Engineer: The target is a type III secretion protein, with this sequence: MSVFDELLAIKRFREGQAEIAVSRQRLRHAEADAARLGSEAALAAFRDEAERRERAMYGDLCSRVVRVREIEDVLQGVAGLREGERQREQALEAAERQLEAESQALAASRQQHQQAVRLTGKFVELARIHLDEHLKALEQKEDLEMEEAASISRDREDWEQHEEFEPA

The starting binder is an antibody Fv: VH: EVQLVQSGAEVKKPGSSVKVSCKASGGTFSRYAISWVRQAPGQGLEWMGAIFGGNGDTNYAQKFQGRVTITADESTSTAYMELSSLRSEDTAVYYCARSYIVTDYFDYWGQGTLVTVSS VL: NFMLTQPHSVSESPGKTVTISCTRSSGSIVDSIVQWYQQRPGSAPTTVIYEDAFRPSGVPDRFSGSIDSSSNSASLTISGLKTEDEADYYCQSYDDDTGNYIFGGGTKLTVL

In silico complex, binder last:
């Protein structure tokens, strides 16, 4: 078998390695995406709960006569809610940055796999063209050999007939 | 809570236009694409097009090119789909769906908006 | 665009396992991320599998997804079938060349 077969085996092995790399990167991407979704849901849930608590705190103050200390306590509680929201916003931003990094890495690994597939395809097509050219050349050689054999036979028959006419 | 809330059902005459809204809440609008997917009665899901919330870029399926316009208003976190020159075969439930950035799955779906086109 | 081909319908008894196939017509299934959506009558689709094999929170672990590069297909497998699993199921991917989202034709799962 030819050097083409050896090179094709190498290309298919590298194509397989690139495929495995894509699979690994898909997992990393999926883990980052799950983290982003979880952080987004946690922030949304916290905002909903914080809004309910804030409304209740102000509603309590507005429903009765209160001391200045009670107003200060509510304002301190609201500040705590704002800090909790900020912390969750930061967690979401970090998860989004990580997902962006993993998305870029996945895109890169997919491009590498696509290139490997294209290179294998080019080698397969070149091997097919080479084989077709070889087979056409072999058919032409066989046709020429058959034509030469037929010509030799015709010449032999003509020579034998001439000998019969020249008995003499 | 992260959710997509669509405008209500509409009844339209052939030749008219419909504009369906999709309000996204609980997430960062500029980070996501909003796609529009329709489903005719008894049929499968059909992607119509999408808009990126971040830069307003649109991409439309060839079937709807020229009839669909997808827009977004970042200040209200709302995407819109307008389908013109309505025909009876445009009768369908229209969904909005959100995806993170590109190439990805739809992580949230709107509730659907029934658009009925009849004379 | 490539196409995603699903069987029109599948049926199976409660407690059994069913597999729904999703075959990509051109290009490699490895080059795409495959999602699965469940749609009960009168409802919006919901995600049961994303990123080929991952489940969102709240989806039972009896739902699983897989990729088979040799057949160029993805599969959704539902074990321990329950009557509540009766729904339409769609696979979905993304065509990088056109920027289009591609859905399979859908599979009606009947639980008898």
């Amino acid at each position: 078998m030819s050097v083409f077969d050896e090179l094709l085996a190498i290309k298919r092995f590298r194509e397989g390695q690139a495929e495995i790399a894509v699979s690994r990167q898909r997992l990393r991407h999926a883990e980052a995406d799950a983290a982003r979704l979880g952080s987004e849901a946690a922030l949304a849930a916290f905002r909903d709960e914080a809004e309910r608590r804030e409304r209740a705190m102000y509603g309590d103050l507005c429903s009765r006569v209160v001391r200045v200390r009670e107003i200060e306590d509510v304002l301190q509680g609201v500040a705590g809610l704002r800090e909790g929201e900020r912390q969750r916003e930061q967690a979401l931003e970090a998860a989004e940055r990580q997902l962006e990094a993993e998305s870029q890495a996945l895109a890169a690994s997919r491009q590498q796999h696509q290139q490997a597939v294209r290179l294998t395809g080019k080698f397969v097509e070149l091997a097919r063209i080479h084989l077709d050219e070889h087979l056409k050349a072999l058919e032409q050689k066989e046709d020429l050999e058959m034509e030469e054999a037929a010509s030799i036979s015709r010449d032999r028959e003509d020579w034998e007939q001439h000998e019969e006419f020249e008995p003499a | 809570e992260v959710q997509l809330v669509q405008s209500g059902a509409e009844v339209k005459k052939p030749g008219s236009s419909v504009k369906v809204s999709c309000k996204a809440s609980g997430g960062t609008f500029s980070r996501y694409a909003i796609s529009w997917v329709r489903q005719a009665p008894g049929q499968g899901l059909e992607w119509m097009g999408a808009i990126f919330g971040g830069n307003g870029d649109t991409n439309y399926a060839q079937k709807f090119q020229g009839r669909v316009t997808i827009t977004a208003d970042e200040s209200t976190s709302t995407a819109y789909m307008e389908l013109s020159s309505l025909r009876s075969e445009d009768t369908a439930v229209y969904y909005c769906a959100r995806s993170y950035i590109v190439t990805d799955y739809f992580d949230y779906w709107g509730q659907g908006t029934l658009v009925t086109v009849s004379s | 665009n490539f196409m995603l081909t699903q069987p029109h319908s599948v049926s199976e008894s409660p407690g059994k396992t069913v597999t729904i196939s999703c075959t990509r017509s051109s290009g490699s299934i490895v080059d795409s991320i495959v999602q699965w959506y469940q749609q009960r009558p009168g409802s919006a689709p919901t995600t049961v599998i994303y990123e080929d094999a991952f489940r969102p929170s709240g989806v039972p672990d009896r739902f699983s997804g897989s990729i088979d590069s040799s057949s160029n297909s993805a599969s959704l497998t539902i074990s321990g079938l329950k009557t509540e699993d009766e729904a339409d199921y769609y696979c979905q991917s993304y065509d990088d060349d056109t920027g289009n989202y591609i859905f399979g034709g859908g599979t009606k799962l009947t639980v008898l």

Where does it sit?

Analyst: On a helical surface, with contacts scattered from E19 to D48 and from E96 to Q114. Target residues have no prefix, while H: and L: mark the binder's heavy and light chains, each numbered sequentially. All structures and binding changes here are computed, not measured.

Engineer: What happens with H:Y100→N?

Analyst: This CDR-H3 tyrosine rests against R36, E96 and L99. With asparagine, predicted binding is greatly reduced. The candidate has no reliable pose, so its contacts are unknown. A small amide probably cannot cover the surface that the ring spans. The starting design remains the baseline.

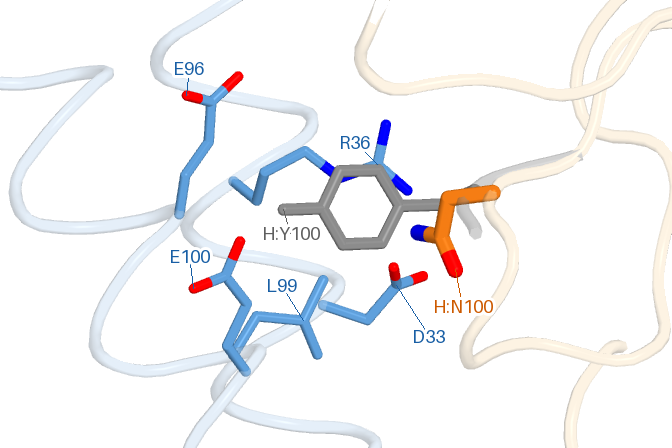
H:Y100→N overlaid on the earlier design's pose, with the old side chain gray, the new one orange, and target residues including R36, E96 and L99 blue. Throughout, dashed lines are the polar contacts of just the one model drawn; a bond that most other predictions lack is treated as absent in the text.

Engineer: What about L:I33→G + L:E51→M?

Analyst: L:I33 in CDR-L1 touches R110. L:E51 in CDR-L2 hydrogen-bonds to H29 and touches A30, but lies near the similarly charged D33. The pair improves predicted binding and becomes the baseline. Methionine lies against R26, glycine only grazes R26 and R110, and L:I29 loses its backbone hydrogen bond to R26. Relief of repulsion near D33 is a plausible reason, though neither mutation can be credited separately.

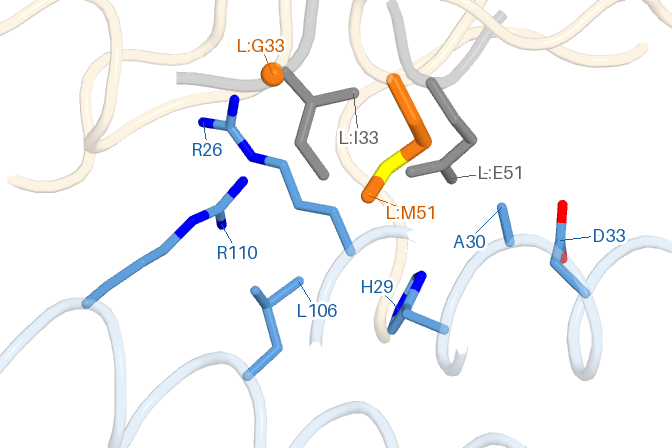
L:I33→G + L:E51→M, shown with R26, H29, A30, D33 and R110.

Engineer: How does H:Y100→L + L:D31→S fare?

Analyst: In this baseline, the tyrosine adds a hydrogen bond to E100 to its earlier contacts. L:D31 in CDR-L1 hydrogen-bonds to H113, sits against H113 and Q114, and has a backbone hydrogen bond to R110. Predicted binding is sharply reduced, and the pair is dropped. No dependable pose emerges. Losing the ring, the aspartate or both could be responsible.

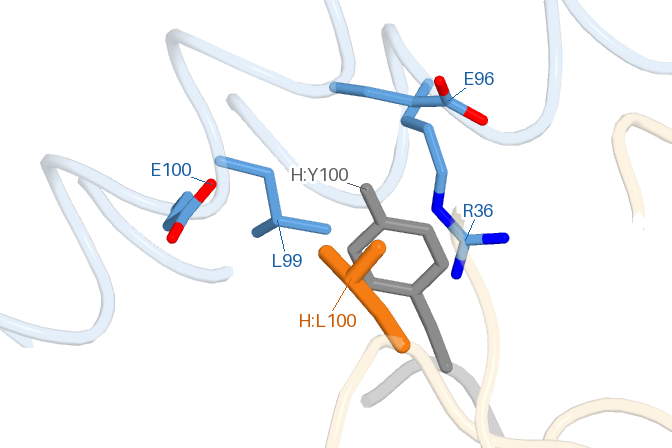
The H:Y100→L mutation, shown with R36, E96, L99 and E100.

Engineer: And H:G26→K?

Analyst: That CDR-H1 glycine only brushes E40 and A44. Lysine greatly reduces predicted binding, so glycine stays. The new side chain forms a salt bridge with D48, while H:E1 loses its backbone hydrogen bond to the same residue. That exchange hardly explains so large a drop. Perhaps the loop needs a backbone shape that glycine adopts more easily.

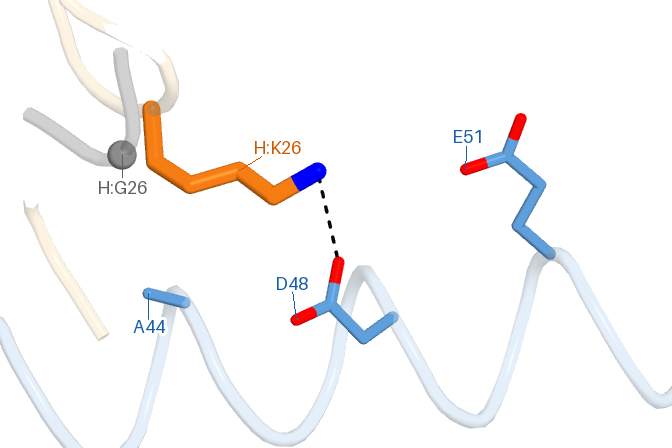
H:G26→K, shown with the target's A44, D48 and E51.

Engineer: What does H:V102→H do?

Analyst: This CDR-H3 valine contacts L99, E100 and S103, with a backbone hydrogen bond to H29. Predicted binding is improved, and histidine joins the baseline. It keeps the H29 bond and the E100 and S103 contacts, but leaves L99. Also lost are the H:Y100 hydrogen bond to E100 and the salt bridges from H:R31 to E100 and H:D104 to R110. A polar ring may suit E100 and S103 better than valine does, but the contacts alone do not explain the gain.

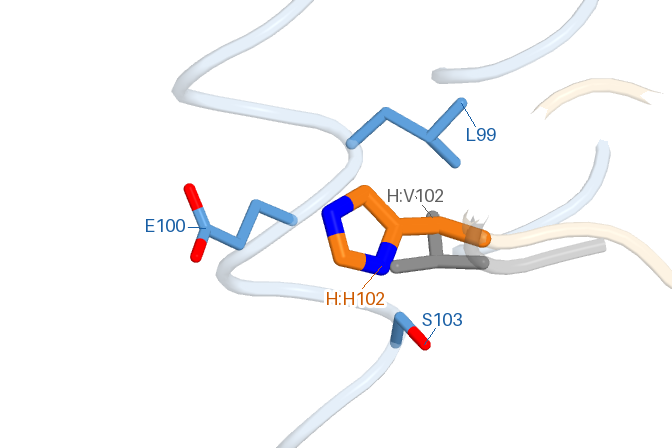
H:V102→H, shown with L99, E100 and S103.

Engineer: What comes of L:F54→L?

Analyst: The CDR-L2 phenylalanine lies across R26, L27 and A30. This candidate has reduced predicted binding and is set aside. Leucine reaches only A30. L:M51 gains contact with A30 and D33, but H:D107 loses its R36 salt bridge and L37 contact, and L:V30 leaves H113. Those wider losses suggest an unfavorable shift in how the binder sits.

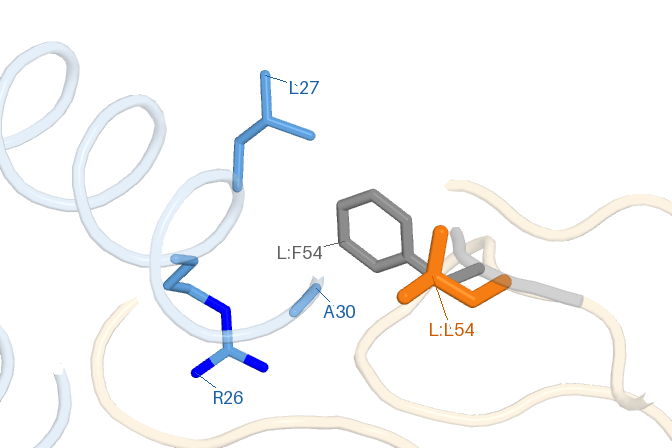
L:F54→L, shown with R26, L27 and A30.

Engineer: How about L:D31→H?

Analyst: The aspartate hydrogen-bonds to H113 and touches both it and Q114, alongside its backbone bond to R110. Histidine reduces predicted binding and is not kept. The R110 bond and Q114 contact survive, but the H113 interactions disappear. A carboxylate is probably a better partner for H113 than another histidine.

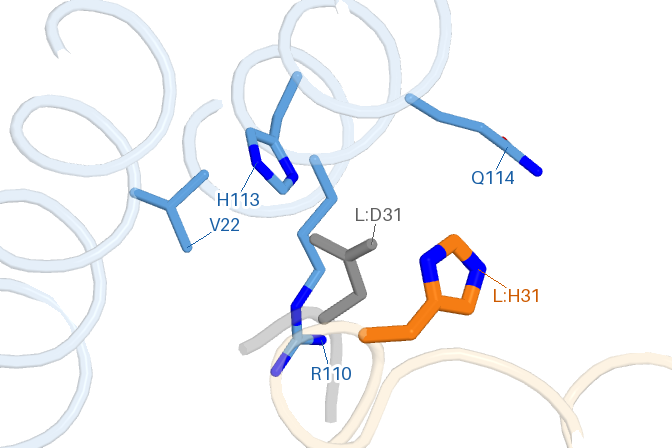
L:D31→H, shown with R110, H113 and Q114.

Engineer: And L:F54→A?

Analyst: This again replaces the ring lying on R26, L27 and A30. Predicted binding is improved, so alanine enters the baseline. It scarcely reaches A30, but L:M51 gains contact with A30 and D33, and L:D96 forms a salt bridge with R110. Leucine gives the same methionine contacts, so those cannot be the whole reason. Alanine may let the binder settle without the losses elsewhere that accompany leucine.

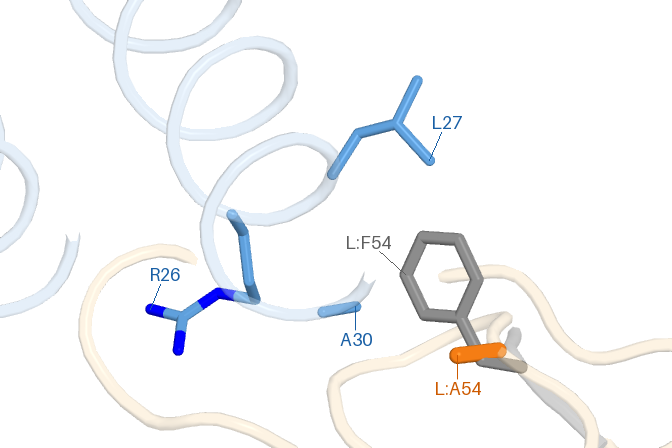
L:F54→A, shown with R26, L27 and A30.

Engineer: What about L:D31→S by itself?

Analyst: The aspartate still engages R110, H113 and Q114. With serine, predicted binding is reduced, and the baseline stands. Only the backbone bond to R110 remains, and L:M51 loses touch with D33. Serine is probably too short to replace the aspartate. As with histidine, the decline accompanies a loss of the H113 hydrogen bond.

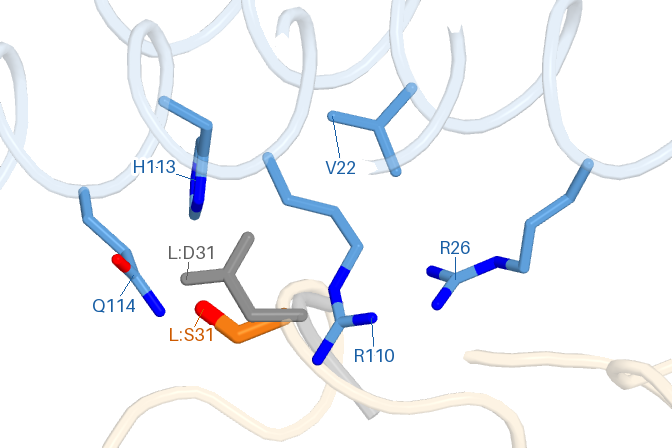
L:D31→S, shown with R110, H113 and Q114.

Engineer: How does H:Y100→I + L:D31→G compare?

Analyst: The tyrosine covers R36, E96 and L99, while the aspartate meets R110, H113 and Q114. The result is greatly reduced predicted binding, and neither mutation is retained. The candidate cannot be placed on the target with confidence. Both patches may be weakened, but their shares cannot be separated.

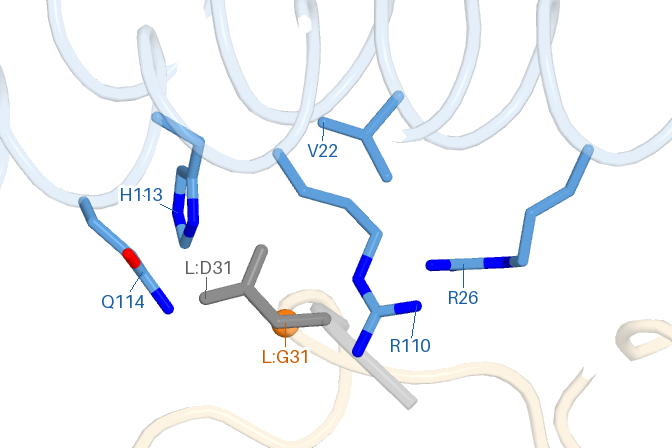
The L:D31→G mutation, shown with R110, H113 and Q114.

Engineer: What happens with H:Y105→N?

Analyst: This CDR-H3 tyrosine leans on D33 and hydrogen-bonds to it. Predicted binding is essentially unchanged, and the baseline keeps tyrosine. Asparagine makes no lasting target contact, which suggests that the original interactions add little overall. A hydrogen bond can be worth little when water serves its partners about as well.

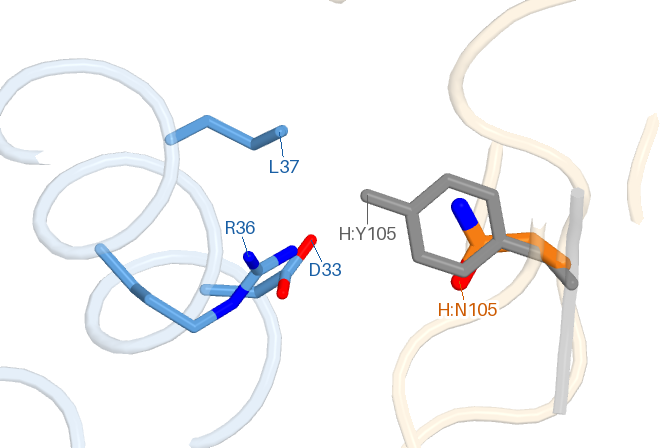
H:Y105→N, shown with D33, R36 and L37.

Engineer: And H:R98→H?

Analyst: The CDR-H3 arginine forms a salt bridge with E40, though it also lies near the positive R36. Predicted binding is reduced by a wide margin, so arginine stays. Histidine has no stable contact with the target. H:E1 loses its backbone bond to D48, H:V2 leaves E40, and H:Y32 loses its hydrogen bond to R36, although H:D104 regains its R110 salt bridge. The arginine's reach and charge probably hold this region in place.

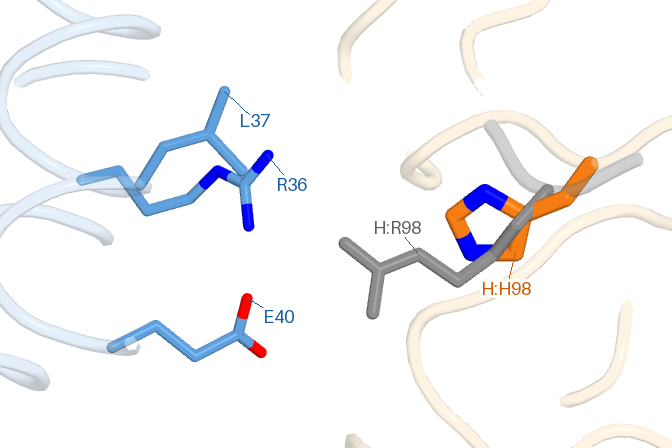
H:R98→H, shown with R36, L37 and E40.

Engineer: What does L:D52→N do?

Analyst: This CDR-L2 aspartate lies against R26 and forms a salt bridge with it. The mutation leaves predicted binding about the same and is not carried forward. Asparagine only skims R26. The bridge's attraction may be roughly offset by the cost of taking its charges out of water.

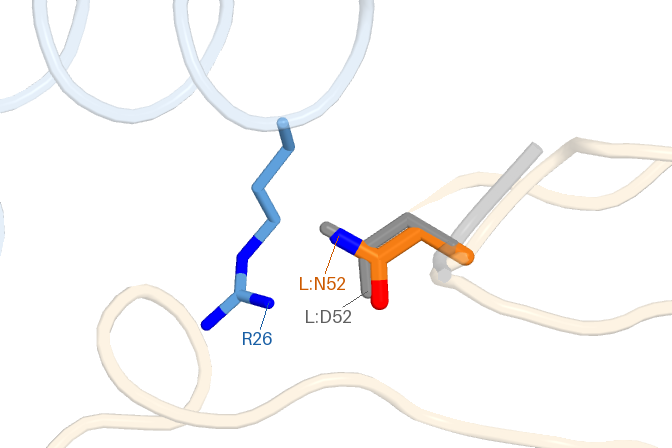
L:D52→N, shown with R26.

Engineer: How about H:Y108→A?

Analyst: That CDR-H3 tyrosine has only glancing contact with L37 and E40. Predicted binding is effectively unchanged, and the baseline stays as it is. Alanine makes no persistent contact, and H:D107 no longer sits close to the similarly charged E40. The ring appears peripheral, and any relief of repulsion brings no clear net benefit.

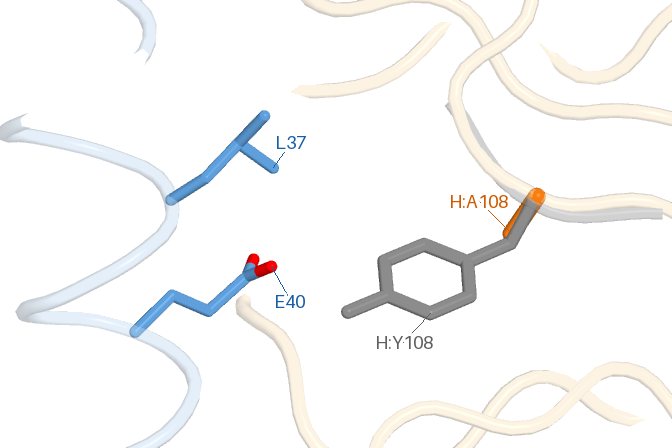
H:Y108→A, shown with L37 and E40.

Engineer: And H:Y100→W?

Analyst: The tyrosine rests on R36, E96 and L99. Tryptophan reduces predicted binding, so it is not adopted. It touches the same residues, and H:H102 gains a backbone hydrogen bond to S103, but H:T103 and L:M51 both lose contact with D33. An aromatic ring seems to preserve the local fit, while the extra bulk may displace its neighbors.

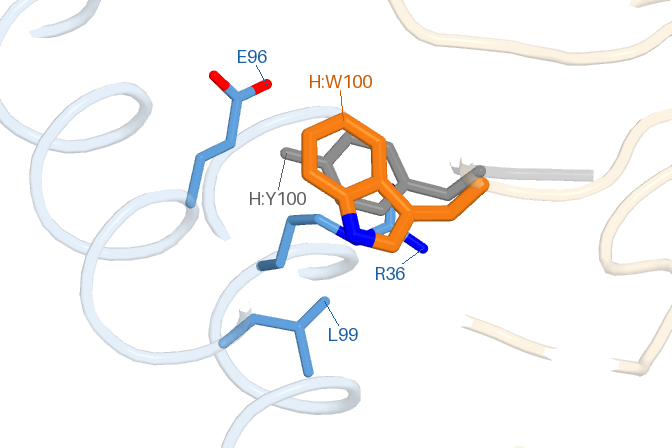
H:Y100→W, shown with R36, E96 and L99.

Engineer: Which design comes out best overall?

Analyst: The one carrying H:V102→H + L:I33→G + L:E51→M + L:F54→A, whose predicted binding is greatly improved over the start and whose interface is confidently modelled. Its sequence is: VH: EVQLVQSGAEVKKPGSSVKVSCKASGGTFSRYAISWVRQAPGQGLEWMGAIFGGNGDTNYAQKFQGRVTITADESTSTAYMELSSLRSEDTAVYYCARSYIHTDYFDYWGQGTLVTVSS VL: NFMLTQPHSVSESPGKTVTISCTRSSGSIVDSGVQWYQQRPGSAPTTVIYMDAARPSGVPDRFSGSIDSSSNSASLTISGLKTEDEADYYCQSYDDDTGNYIFGGGTKLTVL

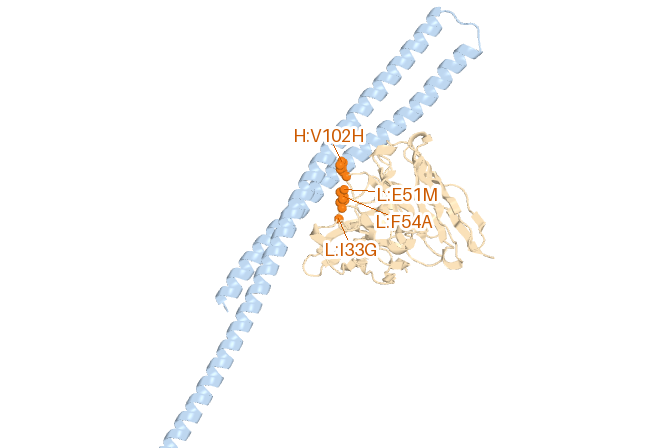
The whole final complex, with the target pale blue, the binder pale orange, and side chains that differ from the start as orange spheres.

Engineer: So what does this target want from a binder?

Analyst: The predictions favor tyrosine at H:100 against R36, E96 and L99, arginine at H:98 reaching E40, and aspartate at L:31 bonding to H113. These appear to carry the interface. Around them, the preference is for histidine at H:102, a small alanine at L:54, and glycine at L:33 together with an uncharged methionine at L:51. H:Y105, H:Y108 and L:D52 each tolerate the replacement tried, so a visible contact is not always an important one.

The predictions argue against lysine in place of H:G26, leucine at L:54, histidine at H:98, and histidine or serine at L:31. At H:100, they disfavor both removing the ring and enlarging it.